A protein surface that mixes acidic side chains with nonpolar patches poses a double problem: a binder must cover the patches while finding partners for the polar groups it takes out of water. The site considered here, on a response regulator of citrate/malate metabolism from Cecembia lonarensis, is such a surface. The binder is a nanobody, numbered sequentially rather than by an antibody scheme.

Target sequence: MLDIRFFPEEILLVDDDGILNLVHKTIIQRAGLPSSLQCFENGKAALDYIQHKQSGLFQKSLIFLDLYMPQCTGWEFLRVFKDLPPEIKSTFMVVVLSSSVRPQDWELVDSFEEVKLFIEKPLRKKDLEQAIDLFQAFF

Starting binder: QVQLQESGGGLVQAGGSLRLSCAASGNIFGTNRMGWYRQAPGKEREFVAAILAGDISAYADSVKGRFTISRDNAKNTVYLQMNSLKPEDTAVYYCASLIRQYWGQGTQVTVSS

Predicted starting complex, target first:
Amino acid sequence: MLDIRFFPEEILLVDDDGILNLVHKTIIQRAGLPSSLQCFENGKAALDYIQHKQSGLFQKSLIFLDLYMPQCTGWEFLRVFKDLPPEIKSTFMVVVLSSSVRPQDWELVDSFEEVKLFIEKPLRKKDLEQAIDLFQAFF
Amino acid sequence: QVQLQESGGGLVQAGGSLRLSCAASGNIFGTNRMGWYRQAPGKEREFVAAILAGDISAYADSVKGRFTISRDNAKNTVYLQMNSLKPEDTAVYYCASLIRQYWGQGTQVTVSS
Repeated sequence: MLDIRFFPEEILLVDDDGILNLVHKTIIQRAGLPSSLQCFENGKAALDYIQHKQSGLFQKSLIFLDLYMPQCTGWEFLRVFKDLPPEIKSTFMVVVLSSSVRPQDWELVDSFEEVKLFIEKPLRKKDLEQAIDLFQAFF
Repeated sequence: QVQLQESGGGLVQAGGSLRLSCAASGNIFGTNRMGWYRQAPGKEREFVAAILAGDISAYADSVKGRFTISRDNAKNTVYLQMNSLKPEDTAVYYCASLIRQYWGQGTQVTVSS
């Protein structure tokens, strides 16, 4: 049965924790979403993918971004992402996943308008549903 | 931490209007991306509307064209204007900070036919 609401073409999991990526991938797959999943273990790899991706007409993607990773942090990802052309940025929705609840992290995330939602790790089914609802309303 | 207080709920006839308010107090960082959710008896909580950075708004399909989300930054208050209300809109309405995942206590909206 065709769903009249659309889902992300792809979901990007950007987190250096390979075990956690597997857990989150399993949760997403069990939700039955038709989205492809892409895992990146650092922010640089994810940015390279995003910048070389050829935009299809109206294709939209969802990013789950960890803030604290070695080499290229989620913060460094956000700084580069903020400066990408609007044509590229408008095809992605960024959701931060973090184990940190420090007030300074919230203040800094608040400064990045590109972040639409902040979820505490681990990603649960209810959190995924919240992200998808916002995605569908935003696009 | 931030505290969120909803108000403005009540009993209204079908076709009527209500305006809900969500006042934020305390440490208000992370309240510039706010959402409204609702939960009817025996149902799961569902998304209603969000106001994002740059005052960009987004709506669930079931409320588009009837509900309007807005914000008054001077008062740290987010509003939900609900027009053309239906009995299906009967629920407890909650506001939430999307960055900090804090929720208010909720306000009851009852739409009679």

At the start, the binder's CDR1 loop meets target Asp110 and the backbone beyond it, CDR2 reaches target Glu113, Ala137 and Phe138, and CDR3 lies along the target strand holding Leu117 and Phe118. These structures, and every verdict on binding, come from computation rather than measurement. Each trial alters the baseline, meaning the best design so far, and all changes are to the binder.

Following Gly30Tyr/Ala53Ser/Ile99Phe, the binder is predicted to bind far less tightly. In the baseline, Gly30 grazes target Asp110, Ala53 rests against target Glu113, and Ile99 fits against target Val109, Leu117 and Phe118. The variant cannot be placed reliably, so its contacts are unknown. Either new ring might crowd the interface, but no single change can be blamed.

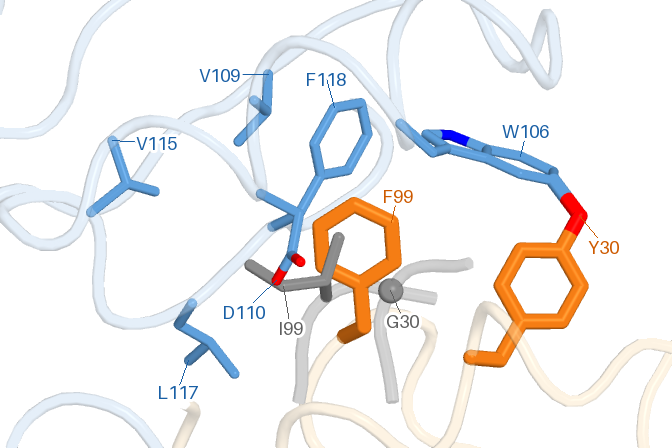
Ile99Phe and Gly30Tyr near target Val109, Asp110, Leu117 and Phe118, with old side chains gray, new ones orange and target residues blue. Each close-up shows one of several predicted models, with close polar atoms joined by dashes; the text counts only contacts that most of the models share.

Carrying Gly30Asn/Ala58Tyr/Gln101Ser, the binder is expected to attach far less firmly. Again no dependable complex emerges. Before the changes, Ala58 touches target Ala137, and Gln101 hydrogen-bonds to target Gln130 and the Phe118 backbone. Serine may be too short for those bonds and tyrosine too large for its place, and a contribution from Asn30 cannot be excluded.

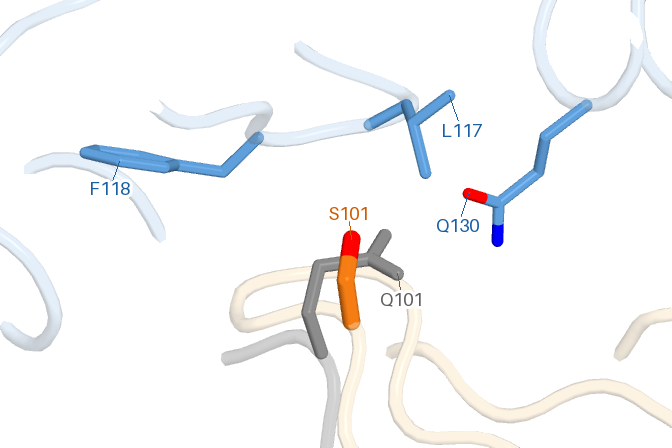
Gln101Ser beside target Leu117, Phe118 and Gln130.

With Ala58Val, predicted binding improves greatly. Alanine contacts only target Ala137, whereas valine also reaches Phe138. Its added methyl groups probably bury more of this nonpolar end of the helix, at little cost in flexibility. The change is made alone and so earns the credit, and Val58 enters the baseline.

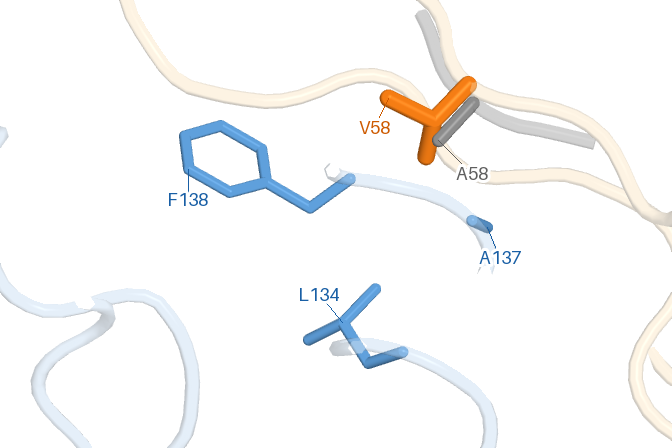
Ala58Val beside target Leu134, Ala137 and Phe138.

The Ala53Pro/Ile56Glu/Arg100Tyr variant engages the target less strongly in the model. Pro53 and Tyr100 keep their predecessors' contacts with target Glu113 and Trp106, respectively. Glu56 brushes target Phe138, where isoleucine had no steady partner, and binder Leu98 loses contact with target Leu134. A carboxylate near a nonpolar ring may be unfavorable, though this trial does not isolate it. The baseline stands.

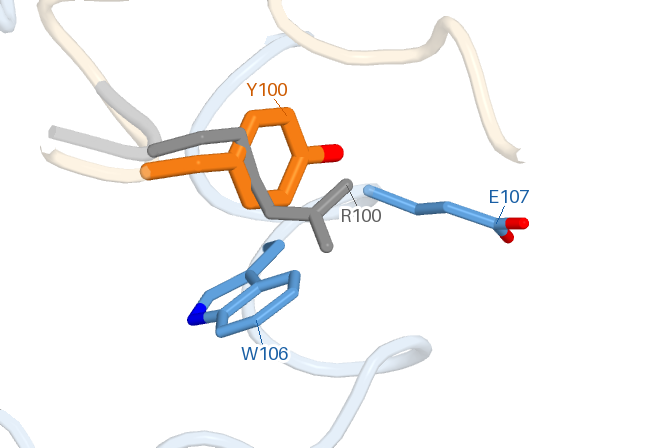
Arg100Tyr beside target Trp106 and Glu107.

Gln101Gly brings a loss of predicted affinity. Glycine has no side-chain amide, and the hydrogen bonds to target Gln130 and the Phe118 backbone disappear. Binder Arg33 also parts from target Lys116, and binder Leu98 from target Leu134, suggesting that the glutamine helps seat the wider interface. Gln101 stays.

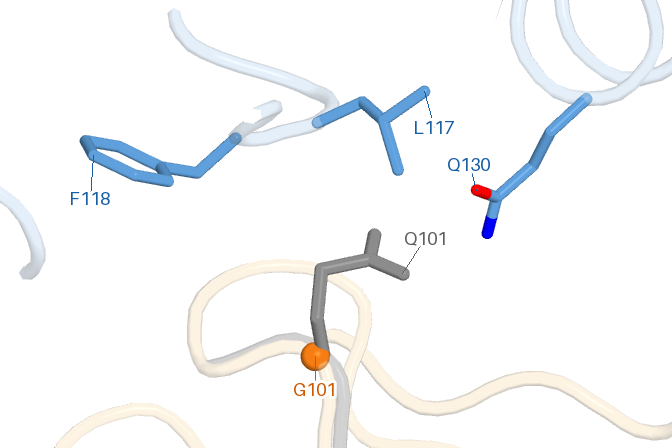
Gln101Gly beside target Leu117, Phe118 and Gln130.

The Gly30Leu/Tyr59Phe variant is computed to bind about as well as the baseline. Both positions remain marginal, 30 skimming target Asp110 and 59 target Ala137. Binder Arg100 gains a salt bridge to target Asp110, while binder Asn32 loses its hydrogen bond there; the contacts of binder Leu98 with target Leu134 and binder Gln101 with target Gln130 also lapse. Position 30 apparently need not be glycine, but neither change is kept.

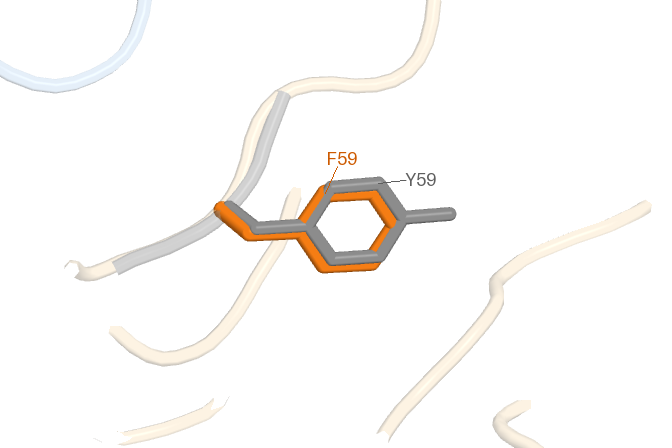
Tyr59Phe, with no target residue near enough to be drawn.

Following Phe29Pro/Arg33Lys/Gly54Lys, the binder is predicted to bind about as tightly as before. Pro29 takes over the contact with target Glu107. Lys33 preserves the salt bridge to target Asp110 and the hydrogen bonds to the Asp110 and Phe112 backbone, though it merely touches Val115, to which arginine hydrogen-bonded. Lys54 finds no steady partner, where glycine grazed target Glu113. Lysine seems a workable cation at 33, but the baseline is unchanged.

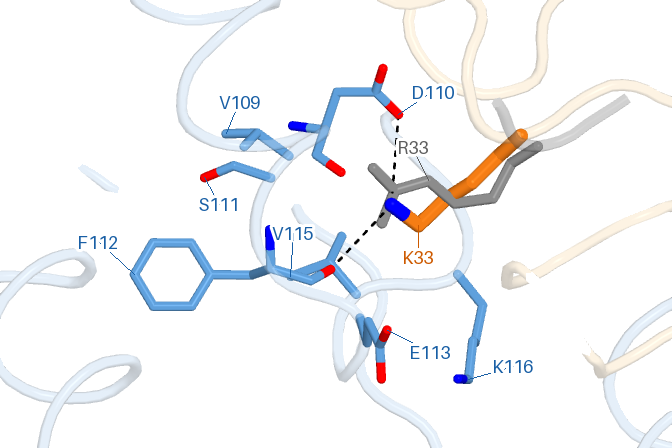
Arg33Lys among target Asp110, Phe112, Val115 and Lys116.

Carrying Arg33Leu/Ala53Asn, the binder is expected to attach far less firmly, and the changes are discarded. The modelled arrangement is too uncertain to yield contacts. Leucine can supply neither arginine's salt bridge to target Asp110 nor its hydrogen bonds to the target backbone. That is the likely cause, although Asn53, replacing an alanine against target Glu113, may share in it.

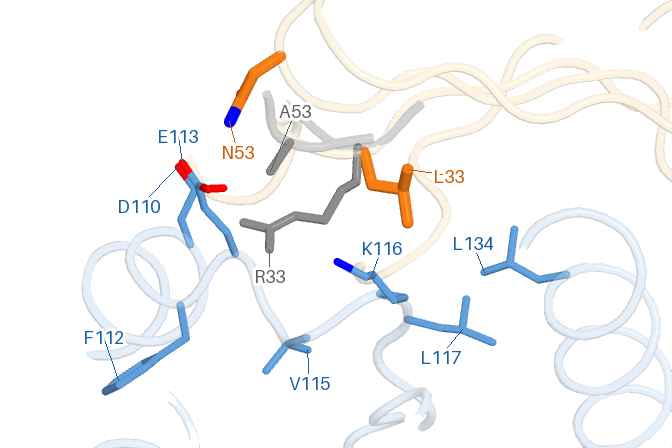
Arg33Leu/Ala53Asn laid onto the baseline's pose, near target Asp110, Phe112, Glu113 and Val115.

With Arg33Lys/Leu52Phe, predicted binding improves. Lys33 holds the salt bridge to target Asp110 and the hydrogen bonds to the backbone of Asp110, Phe112 and Val115. Phe52 covers target Lys116 and Phe138, where the baseline's leucine meets only Phe138. Binder Thr31, Asn32 and Ile99 gain contacts with target Asp110, while binder Ala53 eases away from target Glu113. The broader ring plausibly fills its space better, but neither change is tested alone. Both join the baseline.

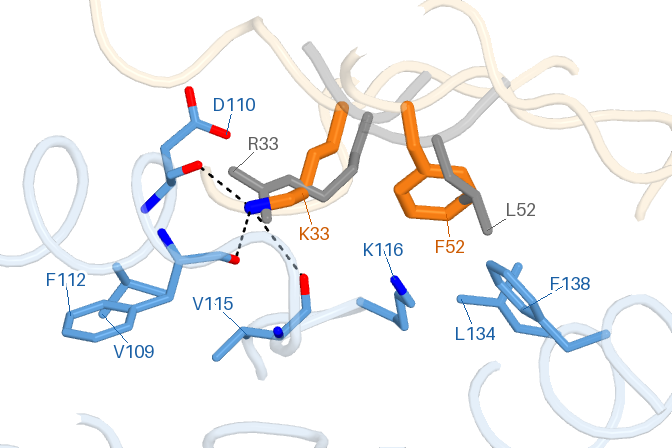
Arg33Lys/Leu52Phe among target Asp110, Val115, Lys116 and Phe138.

The Asn32Lys/Ala50His/Phe52Met variant engages the target far less strongly in the model. Lys32 keeps a backbone hydrogen bond to target Asp110 but loses the one made by asparagine's side chain. His50 presses against target Leu134, which alanine hardly reached, and Met52 retains target Lys116 and Phe138. These modest shifts do not fully explain so large a drop; burying a polar imidazole against leucine may contribute. None is kept.

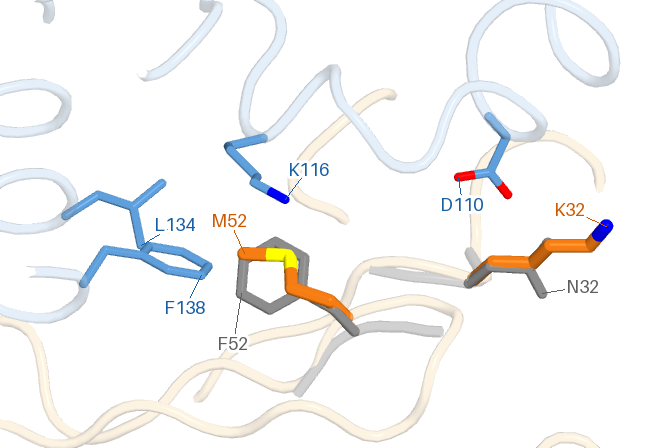
Phe52Met and Asn32Lys near target Asp110, Lys116, Leu134 and Phe138.

Ala53Pro/Gly54Lys/Arg100Tyr brings a gain in predicted affinity and becomes the baseline. Pro53 sits against target Glu113, which alanine only brushed, and Lys54 forms a salt bridge to it where glycine had no partner. Tyr100 touches target Asp110 as well as Trp106. The gain comes despite lost backbone hydrogen bonds from binder Thr31 and Asn32 to target Asp110, and a lost bond from binder Gln101 to target Gln130. Each change appeared earlier in a variant that brought no improvement, so context seems to matter: perhaps proline, next to Phe52, shapes the loop so that lysine reaches the acid.

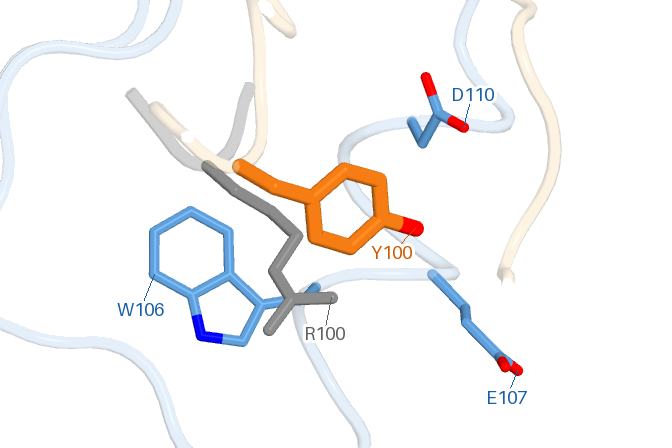
Arg100Tyr beside target Trp106, Glu107 and Asp110.

The Tyr100Arg variant is computed to bind about as well. Arginine keeps the contact with target Trp106 and gives up that with Asp110, to which binder Asn32 regains its backbone hydrogen bond. This reversal suggests that the preceding gain comes mainly from positions 53 and 54. Tyr100 remains in the baseline.

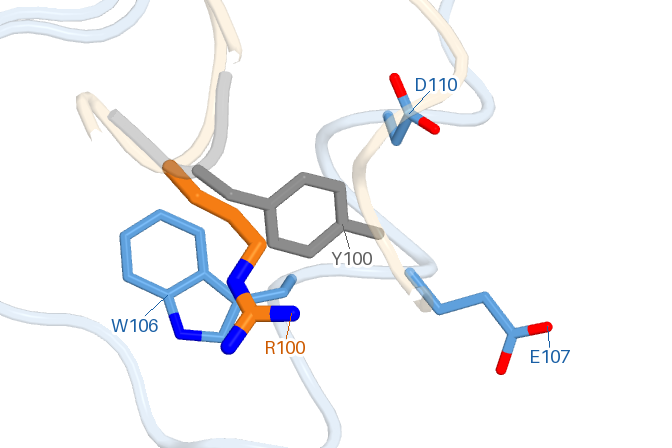
Tyr100Arg beside target Trp106, Glu107 and Asp110.

Following Phe29Arg/Phe52Gln/Ile99Arg, the binder is predicted to bind far less tightly, and it finds no trustworthy position on the target. In the baseline, which stands, Phe29 is peripheral, but Phe52 covers target Lys116, Leu134 and Phe138, and Ile99 nestles among target Trp106, Val109, Asp110, Leu117 and Phe118. Placing an amide and a charge in these largely nonpolar sites probably carries a heavy desolvation cost.

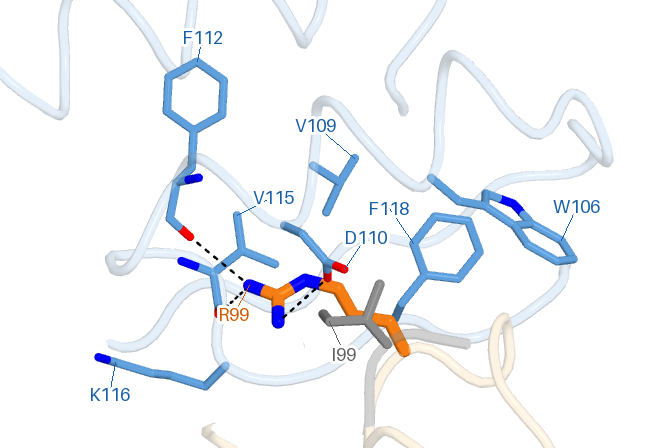
Ile99Arg among target Trp106, Val109, Asp110 and Phe118.

Carrying Lys33Ile/Val58Trp, the binder is expected to attach far less firmly. With no reliable complex, the reasons must be inferred from the baseline. Isoleucine removes the cation that serves target Asp110 and the nearby backbone, while tryptophan may overfill valine's place against target Ala137 and Phe138. Either could suffice, and both are dropped.

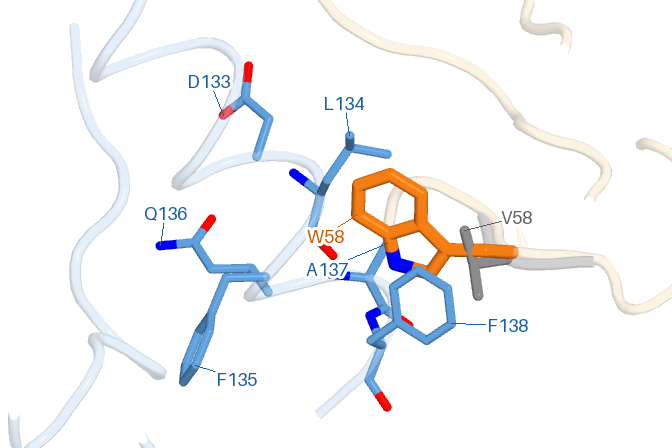
Val58Trp laid onto the baseline's pose, near target Leu134, Ala137 and Phe138.

With Phe29Pro, predicted binding persists essentially unchanged. Phenylalanine lightly touches target Glu107 and Asp110, while proline settles against Glu107. Tolerance of such different residues suggests that this edge position contributes little, and Phe29 stays.

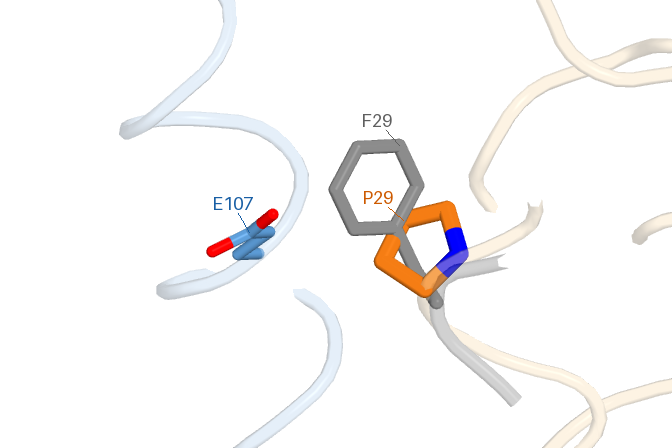
Phe29Pro beside target Glu107.

The best design overall carries Arg33Lys/Leu52Phe/Ala53Pro/Gly54Lys/Ala58Val/Arg100Tyr. It is predicted to bind far better than the starting binder, and its interface is modelled with confidence.

Final binder: QVQLQESGGGLVQAGGSLRLSCAASGNIFGTNKMGWYRQAPGKEREFVAAIFPKDISVYADSVKGRFTISRDNAKNTVYLQMNSLKPEDTAVYYCASLIYQYWGQGTQVTVSS

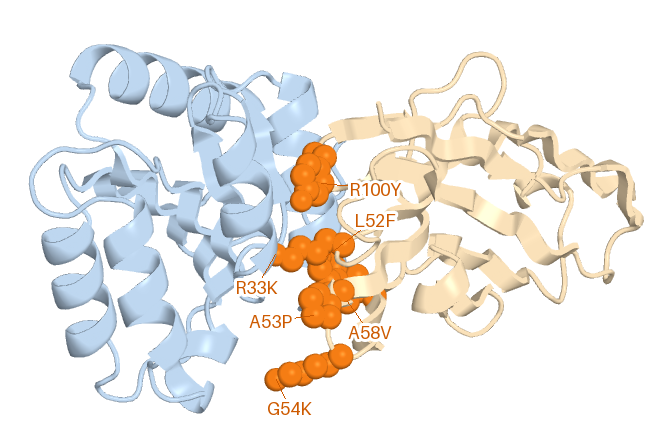
The whole final complex, with the target pale blue, the binder pale orange and side chains that differ from the start as orange spheres.

On the polar side of this site, the predictions favor a cation at binder position 33, lysine or arginine, that pairs with target Asp110 and donates hydrogen bonds to the adjoining backbone. They also favor keeping Asn32 beside it, Pro53 with Lys54 facing target Glu113, and Gln101 reaching the backbone of target Phe118.

On the nonpolar side, they favor side chains of matched size: binder Ile99 against target Val109, Leu117 and Phe118, binder Phe52 over target Leu134 and Phe138, and, most clearly, a compact valine at 58 against target Ala137 and Phe138. Binder Tyr37, Phe47 and Leu98 also carry contacts but are never varied, while positions 29, 59 and 100 allow some latitude. The changes to avoid, judging mostly from trials with several at once, are an aliphatic residue at 33, a large aromatic at 58, polar groups at 50, 52 or 99, and a shortened side chain at 101.